# Side-chain preferences of a minibinder against a DUF2795 domain-containing protein

The target is a DUF2795 domain-containing protein, of which this sequence may represent a single domain: MTREVKLNELTALLETATYPLSVETARAEFDDVRLVYADGSEPLATLLTRVNDEQFSSPDEAQSSIYSTIPVEGVGEPGQSEGEG

The starting design is a 78-residue minibinder: SEEKKELLQSLEKLIFSILDAIDEVKDKEIKKELSLLAKKTLILFQKVFKENIKDYKENIKKYENYVKEFEELMKKAQ

Modelled complex:
């Protein structure tokens, strides 16, 4: 069963976990979560392989780290201002 | 550092608000402008976030030097 979570819903998701939360535990706990972008989605577990943290001390810290790694093309409308022909 | 933390929180809230607005707005032109704003805001957030990490690394290095200087002072005092 897959949970689709938008970027503006991420805080509520992260608050369901117990902190401190290791990135490894987060990947396992949220392995059924897809982070939904404007132009697609990816598993949150995949995104978590790109954060620099080993653990998160709070939901706020986790969210900031995640936002630091999301693709800019994923916010807003797809195809805006990127390489067109 | 503390000011950068507050700035990061403000930028996150702004991004949330813009994403919510994109979901609610029907006008294509307004959605397009909100999307550009969201992208610019995230770029700024990521820039501030990276600079904040750099400041932490520099502060850790300064703190390590402080500890070394204190240890040297304690050795002189025996």
């Amino acid at each position: 069963m897959t949970r689709e979570v938008k970027l503006n819903e991420l805080t509520a998701l992260l608050e369901t976990a117990t902190y401190p939360l290791s990135v490894e535990t987060a990947r396992a706990e949220f392995d059924d979560v897809r982070l939904v972008y404007a132009d697609g989605s990816e598993p949150l577990a995949t995104l978590l392989t790109r954060v620099n943290d080993e653990q998160f001390s709070s939901p706020d810290e986790a969210q900031s780290s995640i936002y630091s790694t999301i693709p800019v093309e994923g916010v807003g409308e797809p195809g805006q201002s990127e390489g067109e022909g | 550092s503390e000011e950068k933390k507050e700035l990061l929180q403000s930028l996150e809230k702004l991004i949330f608000s813009i994403l919510d607005a994109i979901d609610e707005v029907k006008d294509k032109e307004i959605k397009k402008e909100l999307s550009l704003l969201a992208k610019k805001t995230l770029i700024l957030f990521q820039k501030v976030f990276k600079e904040n990490i750099k400041d932490y690394k520099e502060n850790i290095k300064k703190y390590e030097n402080y500890v070394k200087e204190f240890e040297e002072l304690m050795k002189k005092a025996q």

The site on the target comprises strand residue K6, helical residues L7, N8, T11, D60, Q63 to S65, Y67 to T69, V72 and E73, and loop residues I70, P71 and V75 to P78. The binder faces it with its first two helices. All structures and binding effects here are computed rather than measured, and they may be mistaken.

Each variant makes one substitution in the template, meaning the best binder so far, and is compared with it.

## 1. Q46->M

Q46, on the binder's second helix, hydrogen-bonds to the backbone of target Y67 and I70 and rests against S68. Methionine is predicted to destabilize the complex. The variant has no reliable bound arrangement, plausibly because methionine has glutamine's reach but lacks its hydrogen-bonding amide.

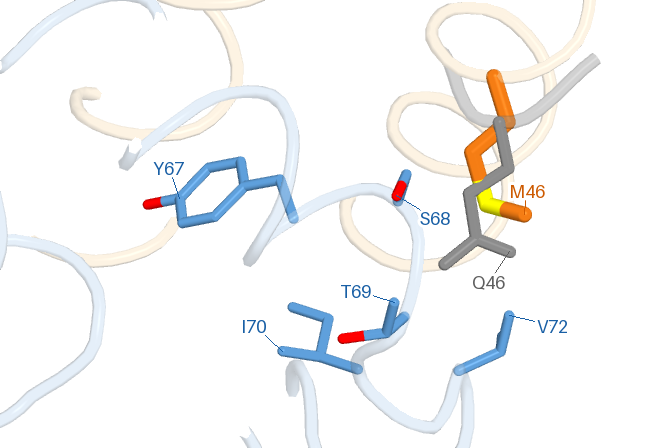
Q46->M overlaid on the template pose near target Y67, S68 and I70, with the old side chain gray, the new one orange and target residues blue. These views use one predicted model apiece and draw its polar contacts as dashes; a bond that most other predictions lack is treated as absent in the text.

## 2. I15->V

In the first helix, binder I15 lies against target Y67. Shortening it to valine leaves predicted stability about the same. Valine still reaches the ring, suggesting that the extra carbon adds little. The template keeps isoleucine.

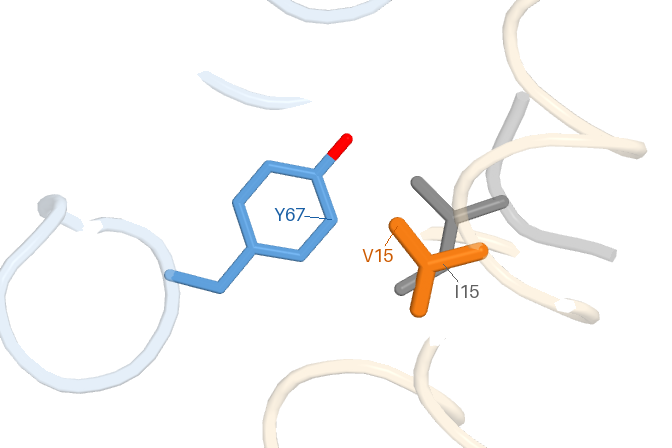
I15->V beside target Y67.

## 3. K32->G

Binder K32, in the second helix, only grazes target Q80. Glycine is predicted to make no appreciable difference and is not retained. It has no persistent contact, although binder K39 gains a hydrogen bond to the backbone of target V75. Position 32 appears peripheral.

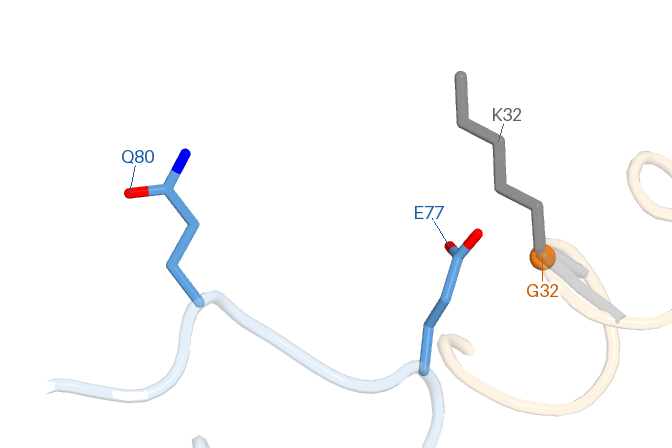
K32->G near target E77 and Q80.

## 4. I43->K

Further along the same helix, I43 touches target V72. With lysine, the modelled complex is about as stable as before, and the template stands. The V72 contact persists, probably because lysine's methylene groups supply similar nonpolar surface.

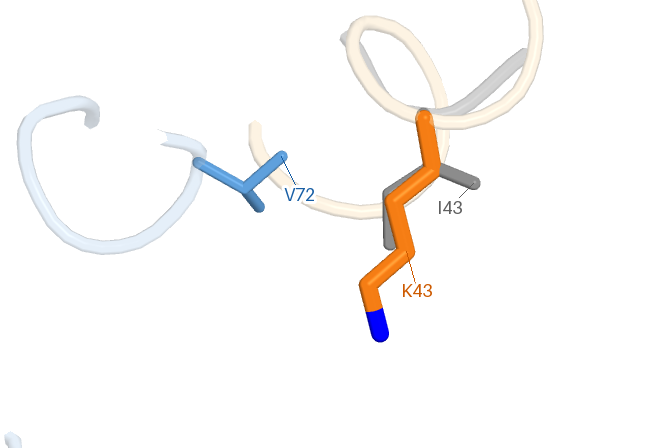
I43->K beside target V72.

## 5. E12->L

E12, in the binder's first helix, hydrogen-bonds to target S64 and lies against both S64 and Y67. Leucine is predicted to stabilize the complex greatly. It contacts target Q63, S64 and Y67, while binder Q9 gains a hydrogen bond to S64 and binder K39 gains one to the V75 backbone. A nonpolar side chain probably covers this patch without the cost of stripping water from a charge. This variant becomes the template.

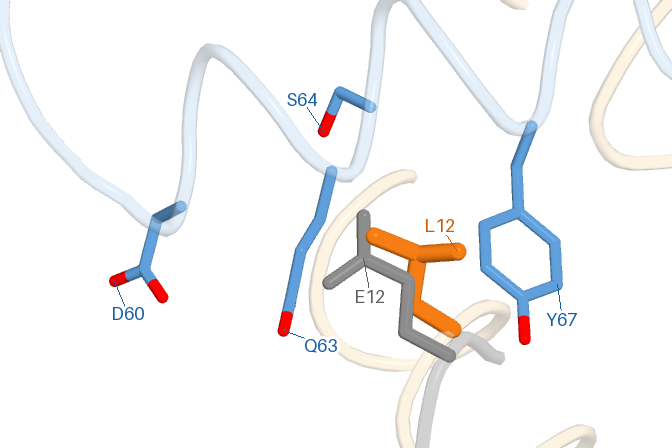
E12->L among target D60, Q63, S64 and Y67.

## 6. K39->R

From the second helix, binder K39 contacts target V72 and V75 and hydrogen-bonds to the backbone of V75 and E77. Arginine destabilizes the predicted complex. Yet it preserves these interactions and also reaches target Q80, while binder I22 picks up E77. The contacts do not explain the loss.

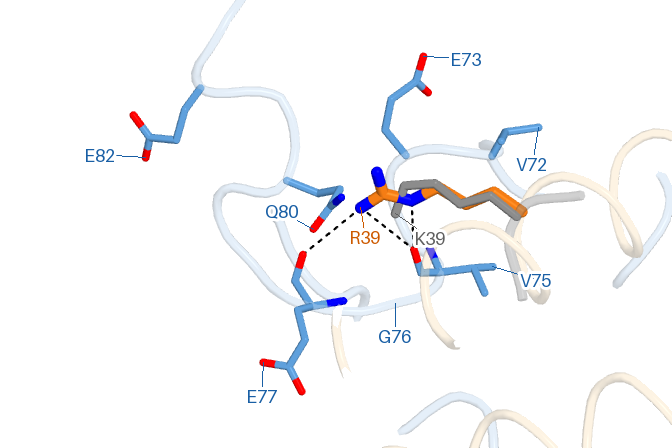
K39->R near target V72, V75, E77 and Q80.

## 7. L12->M

The template's L12 sits against target Q63, S64 and Y67. Strong destabilization is predicted when methionine replaces it. Methionine keeps Q63 and Y67 but loses S64, and the hydrogen bond from binder Q9 to S64 disappears too. Leucine's branched shape may therefore matter as well as its hydrophobicity.

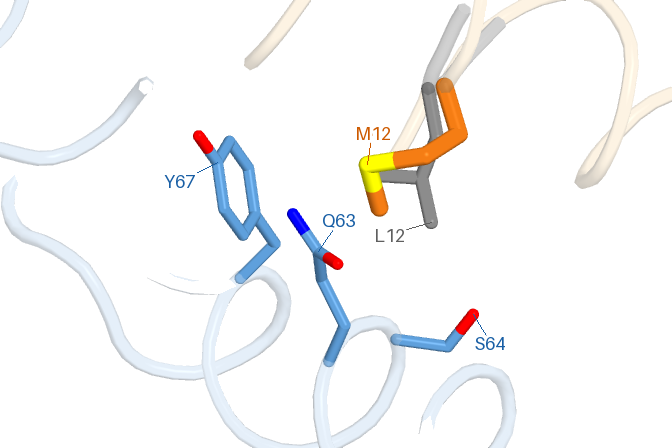
L12->M beside target Q63, S64 and Y67.

## 8. K39->L

Binder K39 lies along target V72 and V75 while bonding to the loop backbone. Leucine is predicted to destabilize the complex severely, and the binder can no longer be placed with confidence. Loss of the backbone hydrogen bonds is a likely cause, though the arginine variant suggests that keeping them is not sufficient.

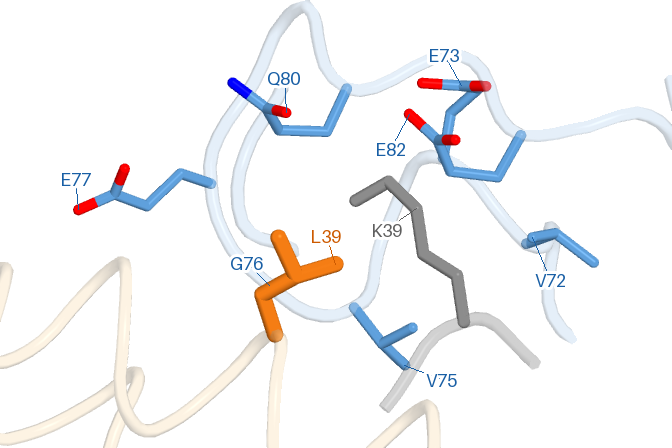
K39->L overlaid on the template pose near target V72, V75 and E77.

## 9. D23->Q

D23, in the binder's first helix, forms a salt bridge with target K6 and a hydrogen bond with N8. The prediction for glutamine is a destabilized complex. The neutral amide only brushes these partners, a loss that seems to outweigh a new contact between binder A38 and target V75.

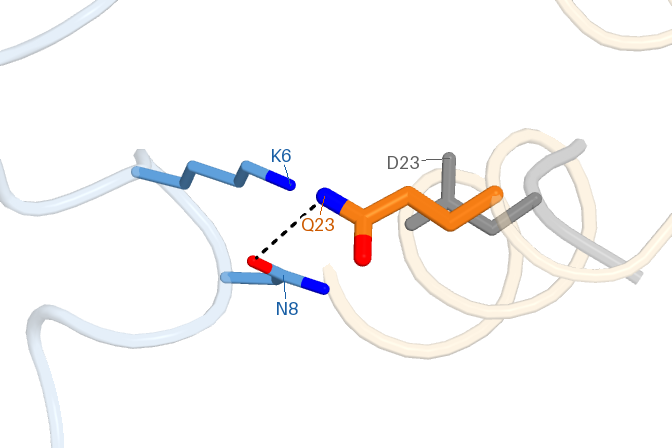
D23->Q beside target K6 and N8.

## 10. S35->L

Binder S35, in the second helix, nestles against target G76 and E77 and hydrogen-bonds to the E77 backbone. Leucine is expected to destabilize the complex greatly. No dependable binding geometry emerges, perhaps because leucine both removes the hydroxyl and crowds the loop.

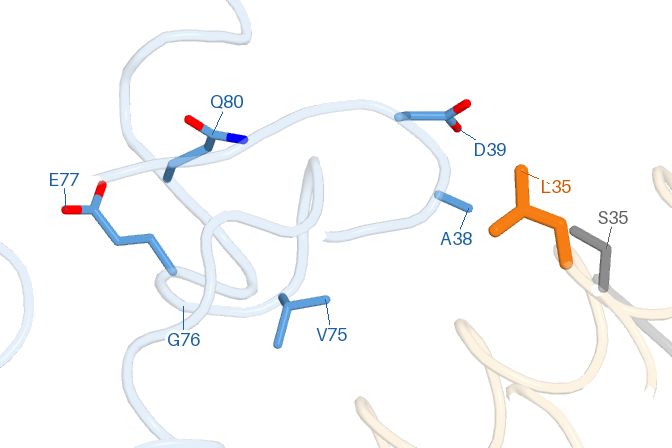
S35->L near target V75, G76, E77 and Q80.

## 11. K50->P

K50 lies in a binder loop, in marginal contact with target S68. Proline is predicted to stabilize the complex and joins L12 in the template. It makes no lasting contact itself. Elsewhere, binder I22 and A38 gain contacts with target E77 and V75 respectively, while binder Q9 loses its bond to S64 and binder S35 its packing against E77. Proline may act indirectly by stiffening the loop, but the contacts do not establish this.

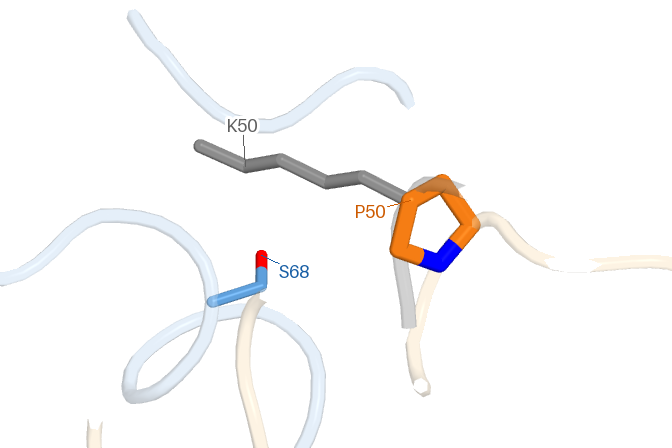
K50->P near target S68.

## 12. Q46->K

Binder Q46 still bonds to the backbone of target Y67 and I70, beside S68. Lysine brings a large predicted destabilization and leaves the binding mode uncertain. Together with the methionine result, this suggests a need for the amide, which can both donate and accept hydrogen bonds.

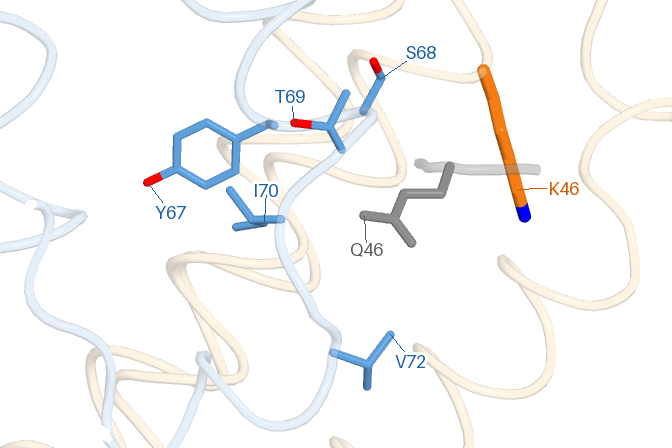
Q46->K overlaid on the template pose near target Y67, S68 and I70.

## 13. S35->R

In the current template, S35 touches target G76 and bonds to the E77 backbone. Arginine is predicted to destabilize the complex. It contacts both residues without the hydrogen bond, while binder I22 loses G76 and E77 and binder K31 loses E77. As with leucine, a large side chain seems a poor replacement for a small hydroxyl-bearing one.

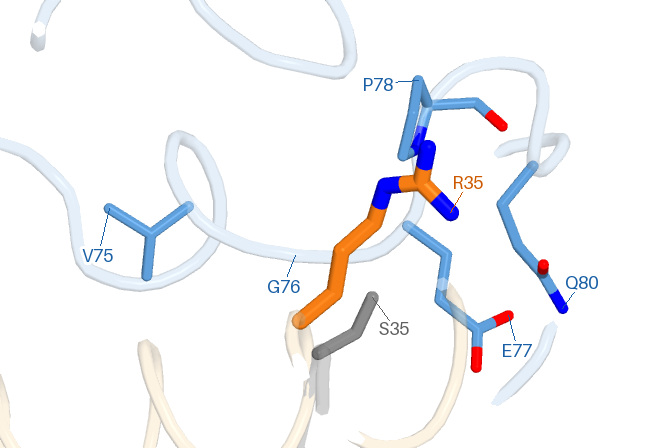
S35->R near target G76, E77 and P78.

## 14. L12->M

With P50 in place, binder L12 contacts target S64 and Y67. Methionine again destabilizes the modelled complex, though less sharply. It touches Q63 and S64 but loses Y67, which binder I15 picks up. In both backgrounds methionine gives up one of leucine's partners, consistent with a poorer fit.

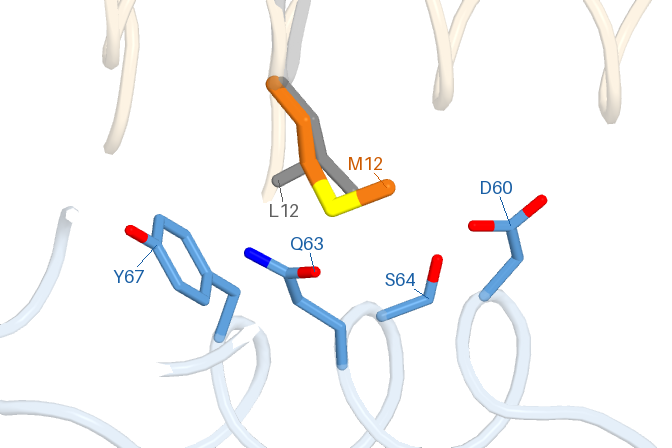
L12->M among target D60, Q63, S64 and Y67.

## 15. K32->E

Binder K32 now skims target E77. Reversing its charge is predicted to be roughly neutral, so lysine stays. Glutamate makes equally scant contact with E77, which fits the glycine result in implying that this side chain contributes little.

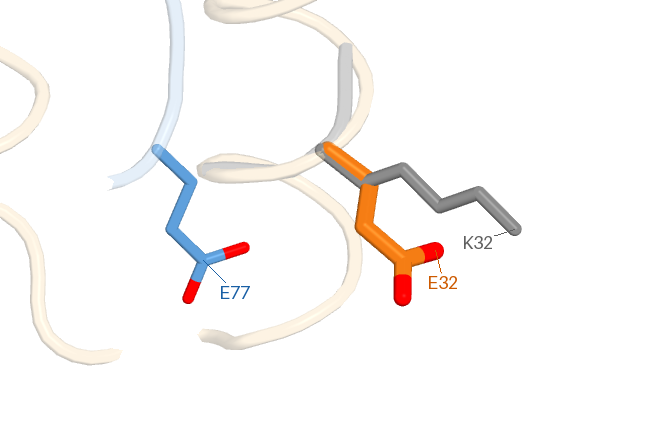
K32->E near target E77.

## 16. F16->I

Binder F16, in the first helix, touches target N8 in the starting design but Q63 and Y67 in the current template. Isoleucine is predicted to stabilize the complex. It settles against N8, and binder L19 gains contact with target V75, so the smaller side chain may let the helix seat more closely. I16 is carried forward with L12 and P50.

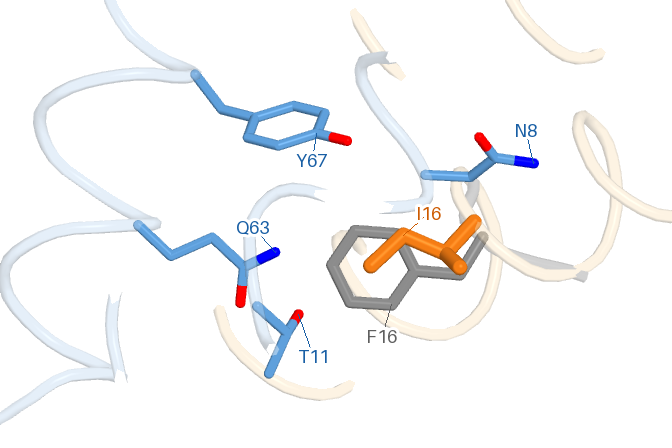
F16->I among target N8, T11, Q63 and Y67.

## 17. D23->Q

In the I16 template, D23 retains its salt bridge to target K6 and hydrogen bond to N8. This time glutamine leaves predicted stability essentially unchanged. It loses the salt bridge but keeps the N8 bond, which may explain why it is tolerated better than before. Aspartate remains in the template.

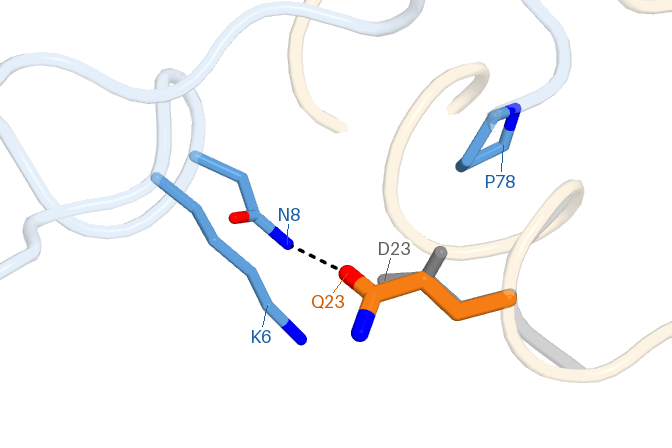
D23->Q near target K6, N8 and P78.

## 18. L42->F

L42, in the binder's second helix, fits against the nonpolar target residues I70, V72 and V75. Phenylalanine is predicted to destabilize the complex strongly. The ring adds target Y67, binder S35 gains packing against E77, and binder Q46 bonds to the S68 backbone, but binder L19 and A38 both lose V75. The extra bulk may wedge these neighbours away from the loop.

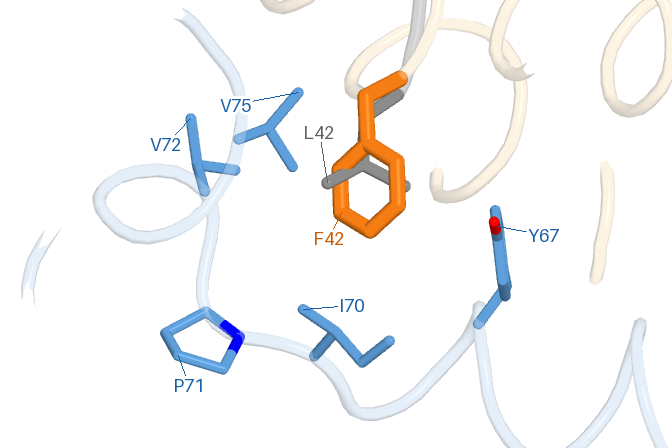
L42->F among target Y67, I70, V72 and V75.

## 19. F45->L

One helical turn further on, binder F45 covers target S64, Y67 and S68. With leucine, the computed complex is destabilized. Y67 and S68 stay in contact and binder L42 gains Y67, but S64 is lost, suggesting that the broad ring spans this surface better.

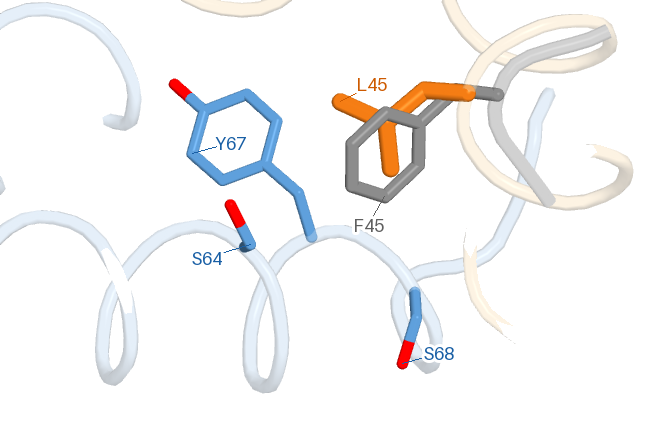
F45->L beside target S64, Y67 and S68.

## The resulting design and what the target favors

The best design overall carries E12->L/F16->I/K50->P. It is predicted to form a far more stable complex than the starting design, and its interface is modelled with confidence.

Its sequence is: SEEKKELLQSLLKLIISILDAIDEVKDKEIKKELSLLAKKTLILFQKVFPENIKDYKENIKKYENYVKEFEELMKKAQ

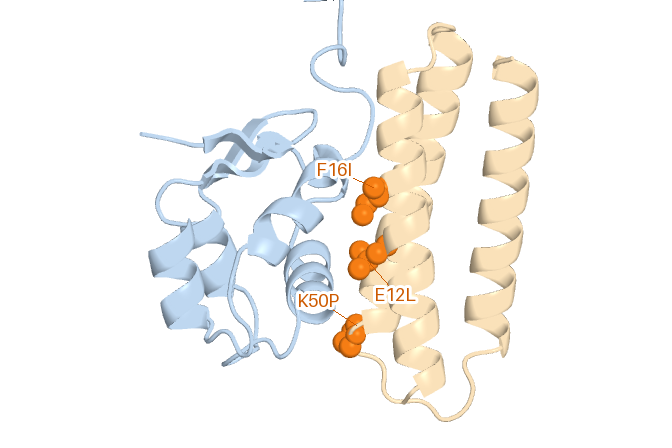
The final complex, with the target pale blue, the binder pale orange and the side chains of E12->L/F16->I/K50->P as orange spheres.

On the binder's first helix, the predictions favor branched aliphatic side chains: leucine at 12 against the target surface around Y67, and isoleucine at 16 beside target N8. Position 23 appears to need a hydrogen bond to N8, which aspartate supplies more consistently than glutamine. Binder L19, D20 and I22, like F49 on the second helix, also line the interface but remain untested.

On the second helix, the predictions favor S35, K39 and Q46 as hydrogen-bond partners for the target backbone, a medium-sized L42 for the nonpolar patch, and an aromatic F45 across the target helix. Proline is preferred at loop position 50, while positions 15, 32 and 43 tolerate the substitutions tried. The predictions argue against added bulk at 35 or 42, glutamate or methionine at 12, arginine or leucine at 39, leucine at 45 and loss of the amide at 46, even where a replacement touches more of the target.